The target was UPF0235 protein DCR17_03135, from Verrucomicrobiota.

Target sequence: MRETPKGIVISIKIQPGASREECVGLQAEALKIRVTAPPVDSAANKALIKFLSKKIRIPKSHVTIIKGDTSRHKQILLAGLKPADLDPFFLKSCAS

Starting nanobody, numbered sequentially along its chain: EVQLVESGGGLVQAGGSLRLSCVASGITVEDSALAWYRQPPGNERDWVATIVGDLTMYADSVKGRFTVSRDNAKNTLYLQMNSLEPEDTATYYCWDYETKIWGQGTLVTVSS

This is the structural model for those sequences.
């Protein structure tokens, strides 16, 4: 996780076509996130943005894929957030 | 009442190591989302690390040098700091995400 003037940047590894949407924890320093959308870039990306917006409780417009639009390895900007603003319930859901 | 009490700060030479402790009461460290922050002299408080369950996250400036951990039996959060640099000089705080409670801080001074 990286702090920038625009917000925080997180590294994500997306797994499309899953049976449910969930944060699975860290894998190679990226948060592994499962989505039910098919492995089509636009569908998977939209599902990821919706998932993060809902779980972190920020608007979808504040969730931006800044790198990896066509990759399973993505960098996501969470606009206007600092590390202290991360929802403890989201953090706990990503932990075991 | 929730309290967080940091200790283990002191003077250390560059390249050295130090382990900070944060003893908690009123919360269970095992079940909590907790963080380490630091405030360099004359500067704002900077995020260092977060721990929740088996999830750990680090600021880029400390990644590979610092390790956050806990001892659930002692209800204590740790920060192991290795390869210390003068830029690591700060007052170090532990912080609880849910209650927003800060500890009092422990001063770390790294000399060249």
């Amino acid at each position: 996780m990286r702090e920038t003037p625009k917000g925080i940047v997180i590294s994500i590894k997306i797994q499309p076509g899953a049976s449910r949407e969930e944060c699975v924890g860290l894998q190679a320093e990226a948060l592994k996130i499962r989505v039910t959308a098919p492995p089509v870039d636009s569908a998977a990306n939209k599902a990821l943005i919706k998932f993060l917006s809902k779980k972190i409780r920020i608007p979808k417009s504040h969730v931006t894929i800044i790198k990896g639009d066509t990759s399973r390895h993505k960098q996501i900007l969470l606009a206007g957030l600092k590390p202290a603003d991360l929802d403890p319930f989201f953090l706990k859901s990503c932990a075991s | 009442e929730v309290q967080l009490v940091e200790s283990g700060g002191g003077l250390v030479q560059a390249g050295g190591s130090l382990r900070l402790s944060c003893v908690a009461s009123g919360i269970t460290v095992e079940d909590s989302a907790l963080a380490w922050y630091r405030q360099p002299p004359g500067n704002e408080r900077d995020w260092v690390a977060t721990i929740v369950g088996d999830l750990t996250m680090y600021a880029d400036s400390v990644k590979g040098r610092f390790t956050v951990s806990r001892d659930n039996a002692k209800n204590t959060l740790y920060l192991q700091m290795n390869s210390l640099e003068p830029e690591d000089t700060a007052t170090y705080y532990c912080w609880d995400y849910e209650t927003k409670i800060w500890g009092q801080g422990t001063l770390v001074t790294v000399s060249s």

All structures here were modeled, and every effect on binding is a prediction rather than a measurement.

The first candidate, G53E+D54G+L55A, ranked far worse than the starting design. In the binder's CDR2, Gly53 had grazed target Ala95, Asp54 had hydrogen-bonded to target Ser96, and Leu55 had rested on target Leu26. The mutant could not be placed reliably, and the effects of its mutations could not be separated.

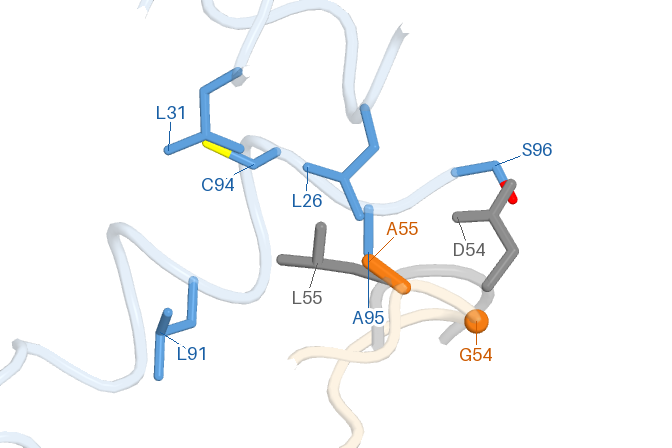
L55A and D54G overlaid on the earlier pose, with old side chains gray, new ones orange, and target residues, including Leu26 and Ser96, blue. Each close-up shows one of several predicted models, with close polar atoms joined by dashes; the text counts only contacts that most of the models share.

G53R+L55A was also a much poorer predicted binder, with no dependable pose. Alanine shortened the side chain facing target Leu26, while arginine put bulk and charge beside target Ala95. Glycine permits turns that other residues resist, so replacing it may have distorted CDR2.

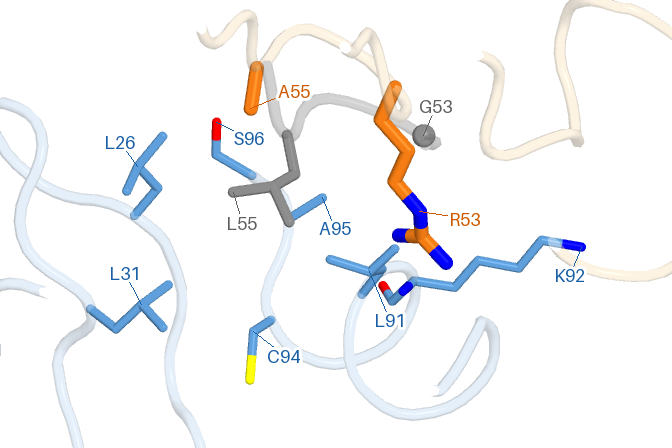
G53R and L55A near target Leu26, Lys92 and Ala95.

Computed binding went down sharply with V52K+T56V+E98D, and the pose became uncertain. Binder Val52 had nestled against the target's helical Leu91, Lys92 and Ala95, where lysine would plausibly meet charge repulsion. In CDR3, the shorter aspartate may have strained Glu98's salt bridge to target Lys92. Binder Thr56 had only brushed target Leu26.

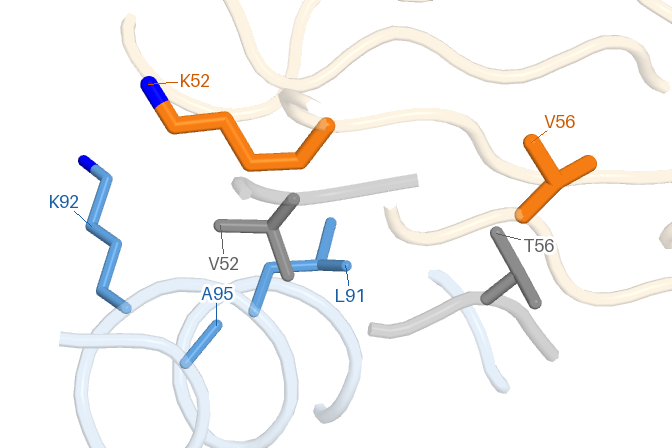
V52K and T56V with target Leu91, Lys92 and Ala95.

E30R+A33V+Y58L ranked better and became the best design so far. In CDR1, Ala33 had scarcely reached target Pro88 and Lys92, whereas valine packed against both and against Leu91. Its extra methyl groups probably filled space along the helix, although no candidate isolated this mutation. Binder position 30 still made no steady contact, and position 58 still only skimmed target Met1. Meanwhile, binder Leu55 shifted from target Leu26 to Cys94. All three mutations were carried forward.

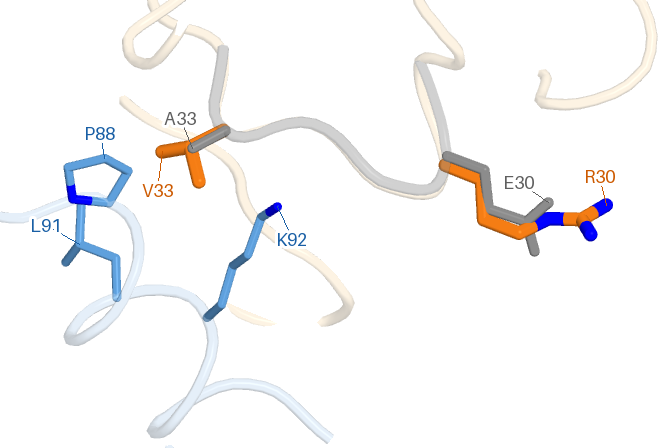
A33V and E30R with target Pro88, Leu91 and Lys92.

G53Q+Y97W was predicted to weaken binding greatly. In CDR3, Tyr97 had hydrogen-bonded to the backbone of target Pro83 and lain against Pro83, Ala84, Pro88 and Leu91. Tryptophan is larger and lacks the hydroxyl, so it may have fitted badly. Losing the CDR2 glycine could equally explain why no convincing pose emerged.

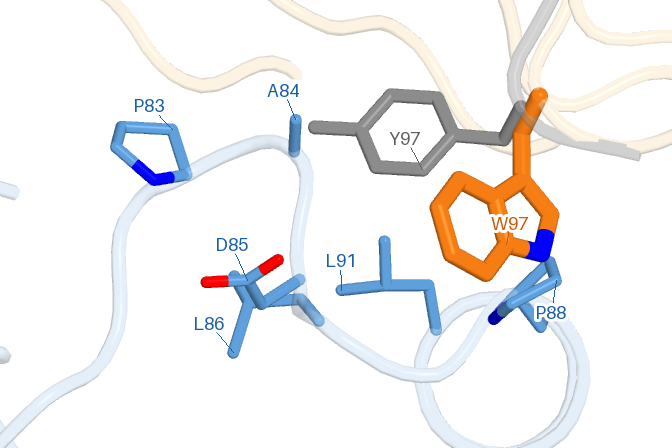
Y97W overlaid on the earlier pose beside target Pro83, Ala84 and Pro88.

D31A+L55F+Y97L ranked far worse, leaving its contacts unresolved. Binder Asp31 had made a backbone hydrogen bond to target Lys92, and binder Leu55 had packed against target Cys94 and Ala95, where phenylalanine might crowd. Leucine at binder position 97 stayed hydrophobic but gave up the flat ring that suits proline surfaces.

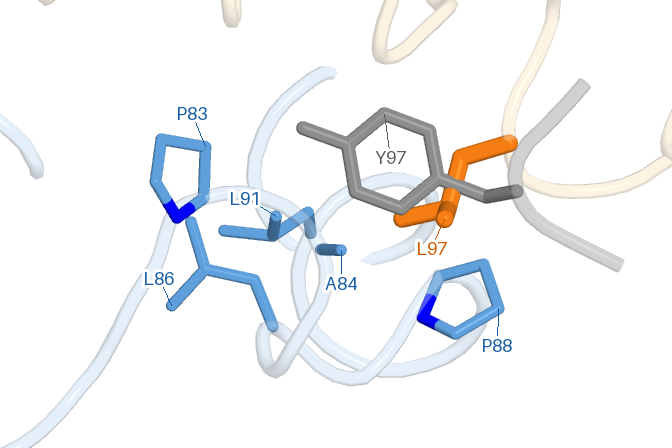
Y97L beside target Pro83, Pro88 and Leu91.

With V33P+Y97D, the nanobody was predicted to bind far more weakly and had no clear placement. Both original side chains had covered target Pro88 and Leu91. Proline may have constrained CDR1, while aspartate would be costly to bury against this nonpolar patch.

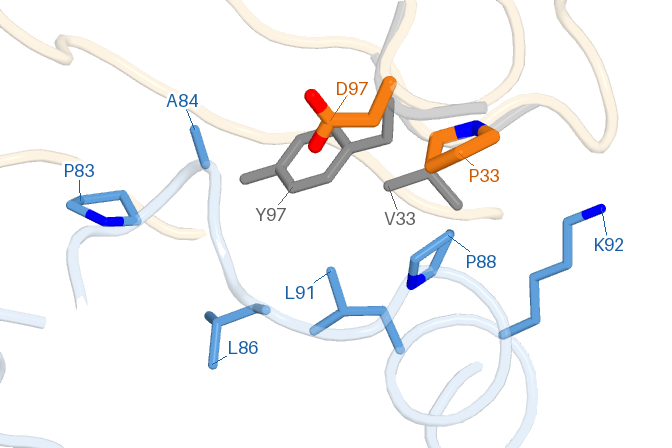
Y97D and V33P on the earlier pose, near target Pro88 and Leu91.

L58I+Y97S made a much poorer predicted binder, without a trustworthy pose. The isoleucine was a mild swap at a position hardly touching target Met1. The likelier cause was serine, which keeps a hydroxyl but cannot span the target from Pro83 to Leu91 as tyrosine had.

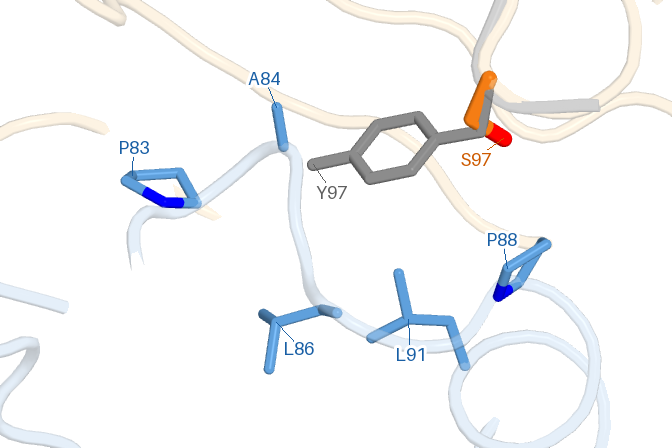
Y97S on the earlier pose, facing target Pro83, Ala84 and Leu91.

D31Y+Y97S+E98D sent computed binding down steeply. Besides removing the binder's Tyr97 ring, it altered both Asp31 and Glu98, the polar partners of target Lys92. Packing and charge pairing may have suffered together, but the model was too uncertain to show new contacts.

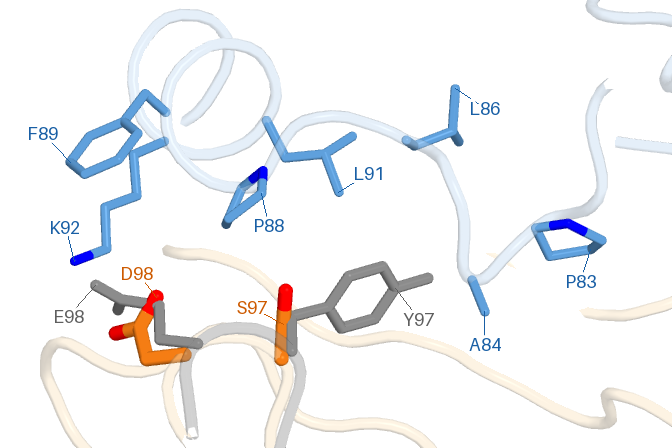
Y97S and E98D on the earlier pose, with target Pro88 and Lys92.

T50D+G53P+E98S ranked far worse, and no reliable complex formed in the model. Binder Thr50 had lightly touched target Leu91, an unpromising neighbor for aspartate. Proline would restrict the CDR2 backbone, and neutral serine could not replace the salt bridge to target Lys92.

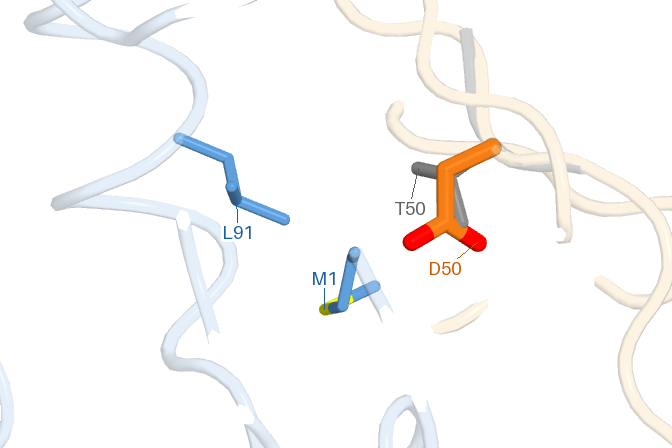
T50D on the earlier pose, near target Met1 and Leu91.

A large drop in computed binding followed Y97A+E98I+K100F, along with an uncertain pose. These CDR3 mutations removed the ring against target Pro83 and the charge paired with target Lys92. Phenylalanine at position 100, where lysine had just grazed target Ala84, evidently did not compensate.

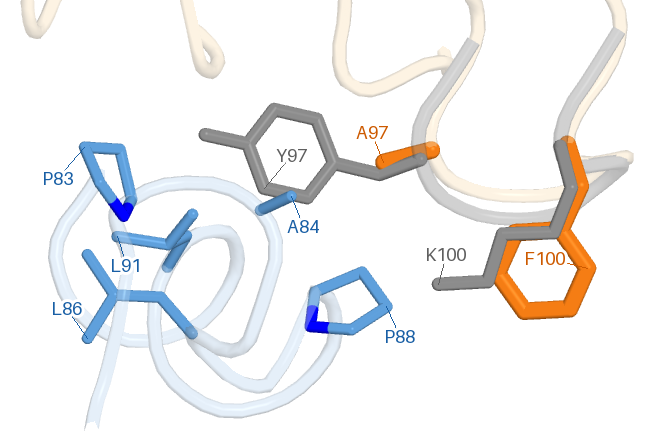
Y97A and K100F on the earlier pose, by target Pro83 and Ala84.

L55F+Y97L+K100Q was predicted to bind much more weakly, with no settled orientation. Binder Lys100 had been peripheral, and the other mutations had already fared badly together. That pointed toward added bulk near target Cys94, the lost tyrosine contacts around target Pro83, or both.

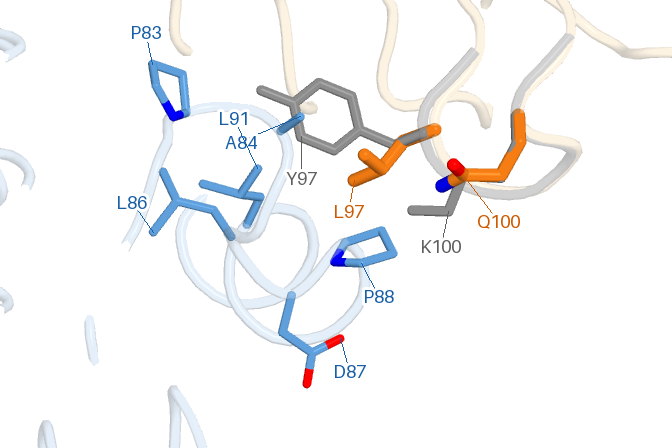
Y97L and K100Q on the earlier pose, with target Pro83, Ala84 and Pro88.

G53W+T56L+M57Y ranked far worse. Binder Met57 had leaned on target Met1, while Gly53 and Thr56 had skirted target Ala95 and Leu26, respectively. Enlarging all three may have overcrowded CDR2, though there was no firm pose to confirm this.

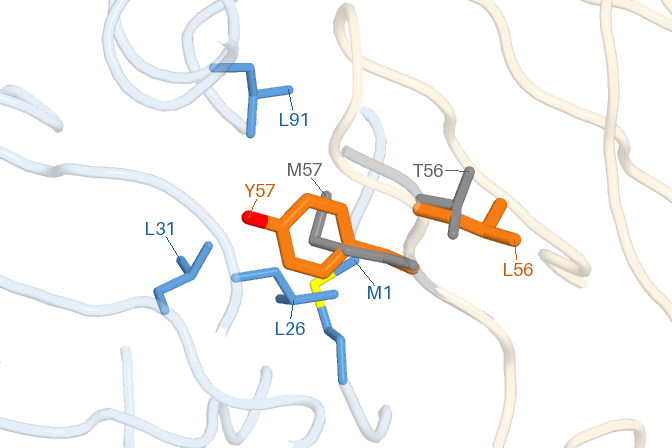
M57Y and T56L on the earlier pose, near target Met1 and Leu26.

G53D+L58F was predicted to weaken binding severely and left the placement in doubt. Binder position 58, beside target Met1, had accommodated an aromatic ring in the starting design. Replacing the glycine near target Ala95 therefore seemed the more probable cause.

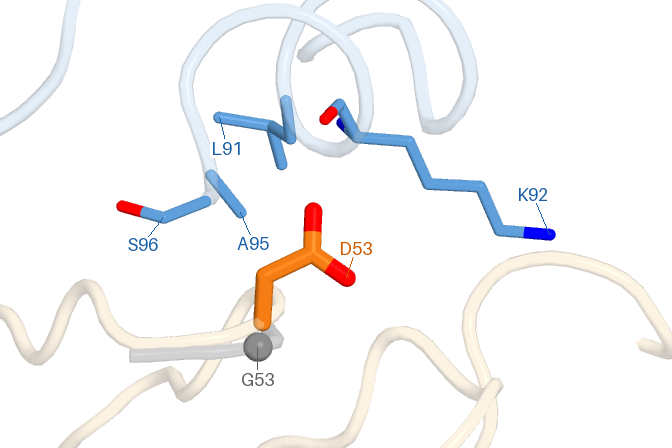
G53D on the earlier pose, beside target Ala95 and Ser96.

V33Y+G53F+D54E was a far poorer predicted binder, lacking a credible pose. Compact binder Val33 had fitted against target Pro88, Leu91 and Lys92, so rings there and at position 53 may have clashed with the helix. Binder Asp54 had by then only faint contact with target Ala95 and Ser96.

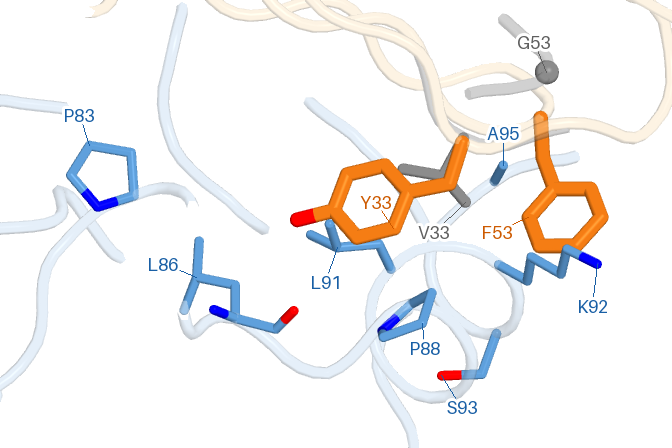
V33Y and G53F on the earlier pose, along target Pro88, Lys92 and Ala95.

Computed binding fell a long way with D31E+V33N+G53E, and the new contacts were indeterminate. Asparagine is near valine in size but polar, probably a poor match for target Pro88 and Leu91. The candidate also lengthened the CDR1 acid beside target Lys92 and replaced the CDR2 glycine.

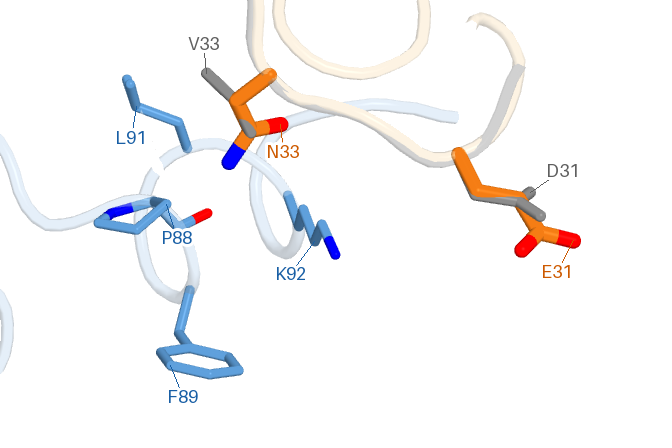
V33N and D31E on the earlier pose, with target Pro88, Leu91 and Lys92.

D54E+L58Y+E98F ranked much worse and gave no well-defined complex. The first mutation was conservative and peripheral, and the second restored a starting residue. Suspicion thus fell on phenylalanine, which might pack against target Pro88 but could not form a salt bridge with Lys92.

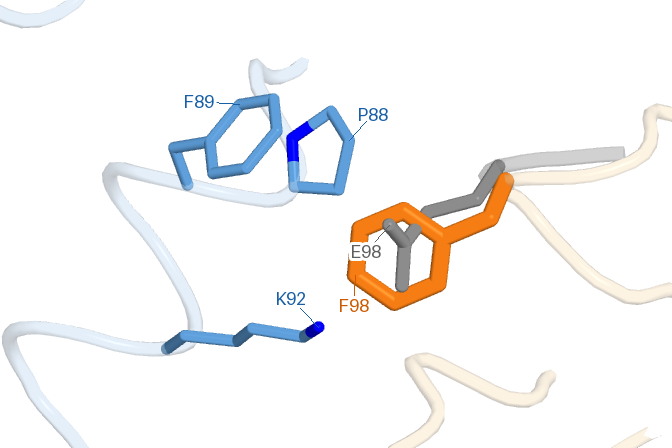
E98F on the earlier pose, near target Pro88, Phe89 and Lys92.

L55A+T56I was predicted to bind more tightly, and both mutations were kept. Binder Leu55 had lain against target Cys94 and Ala95, whereas alanine met Leu26. Binder position 56 traded a slight touch on target Leu26 for one on Glu29. Binder Leu58 gained a backbone hydrogen bond to target Glu29, and binder Glu98 reached target Phe89, although Val33 and Tyr97 lost their packing on target Leu91. The pair apparently let the interface resettle, which suggests that the earlier losses involving L55A owed more to the accompanying mutations.

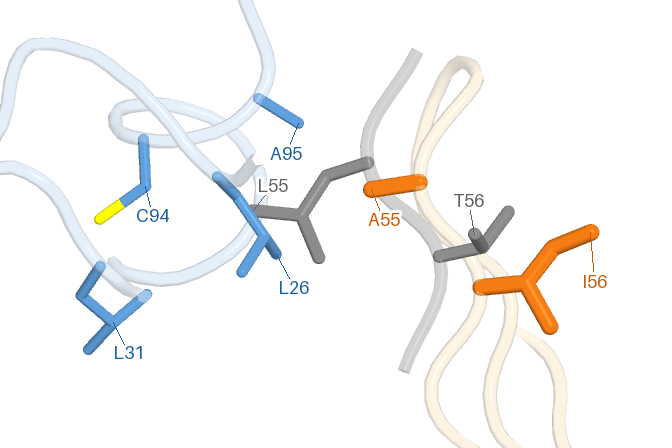
L55A and T56I with target Leu26, Cys94 and Ala95.

The best design overall carried E30R+A33V+L55A+T56I+Y58L, ranked far better than the start, and had a confidently modeled interface.

Final sequence: EVQLVESGGGLVQAGGSLRLSCVASGITVRDSVLAWYRQPPGNERDWVATIVGDAIMLADSVKGRFTVSRDNAKNTLYLQMNSLEPEDTATYYCWDYETKIWGQGTLVTVSS

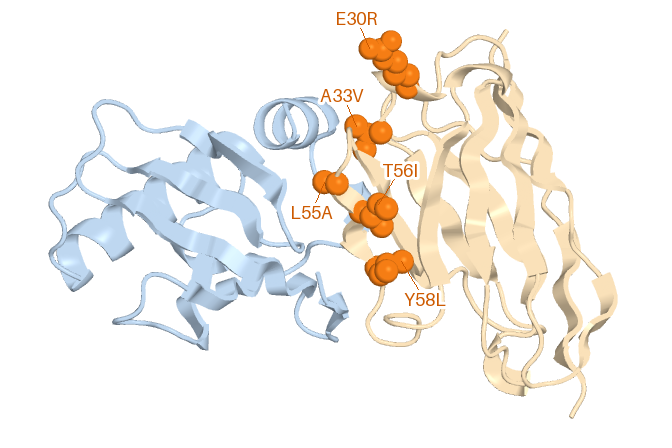
The final complex, with the target pale blue, the binder pale orange, and side chains changed from the start as orange spheres.

The predictions favored compact nonpolar side chains against the target's Pro88 to Ala95 helix, supplied by binder Val33 and Val52. In CDR3, they favored Tyr97, for its packing and its hydrogen bond to target Pro83, and Glu98, for its salt bridge to target Lys92. Around that core, binder Asp31 made a backbone hydrogen bond to target Lys92, binder Trp95 covered target Ala84, binder Trp47 and Met57 met target Met1, and binder Lys63 paired with target Glu29. CDR2 did best with Gly53 retained and a small Ala55 beside Ile56.

The predictions argued against replacing binder Gly53, Tyr97 or Glu98, putting a positive charge at position 52, or placing a bulky, polar or proline residue at position 33. Because every candidate combined mutations, each of these single-position preferences remains an inference.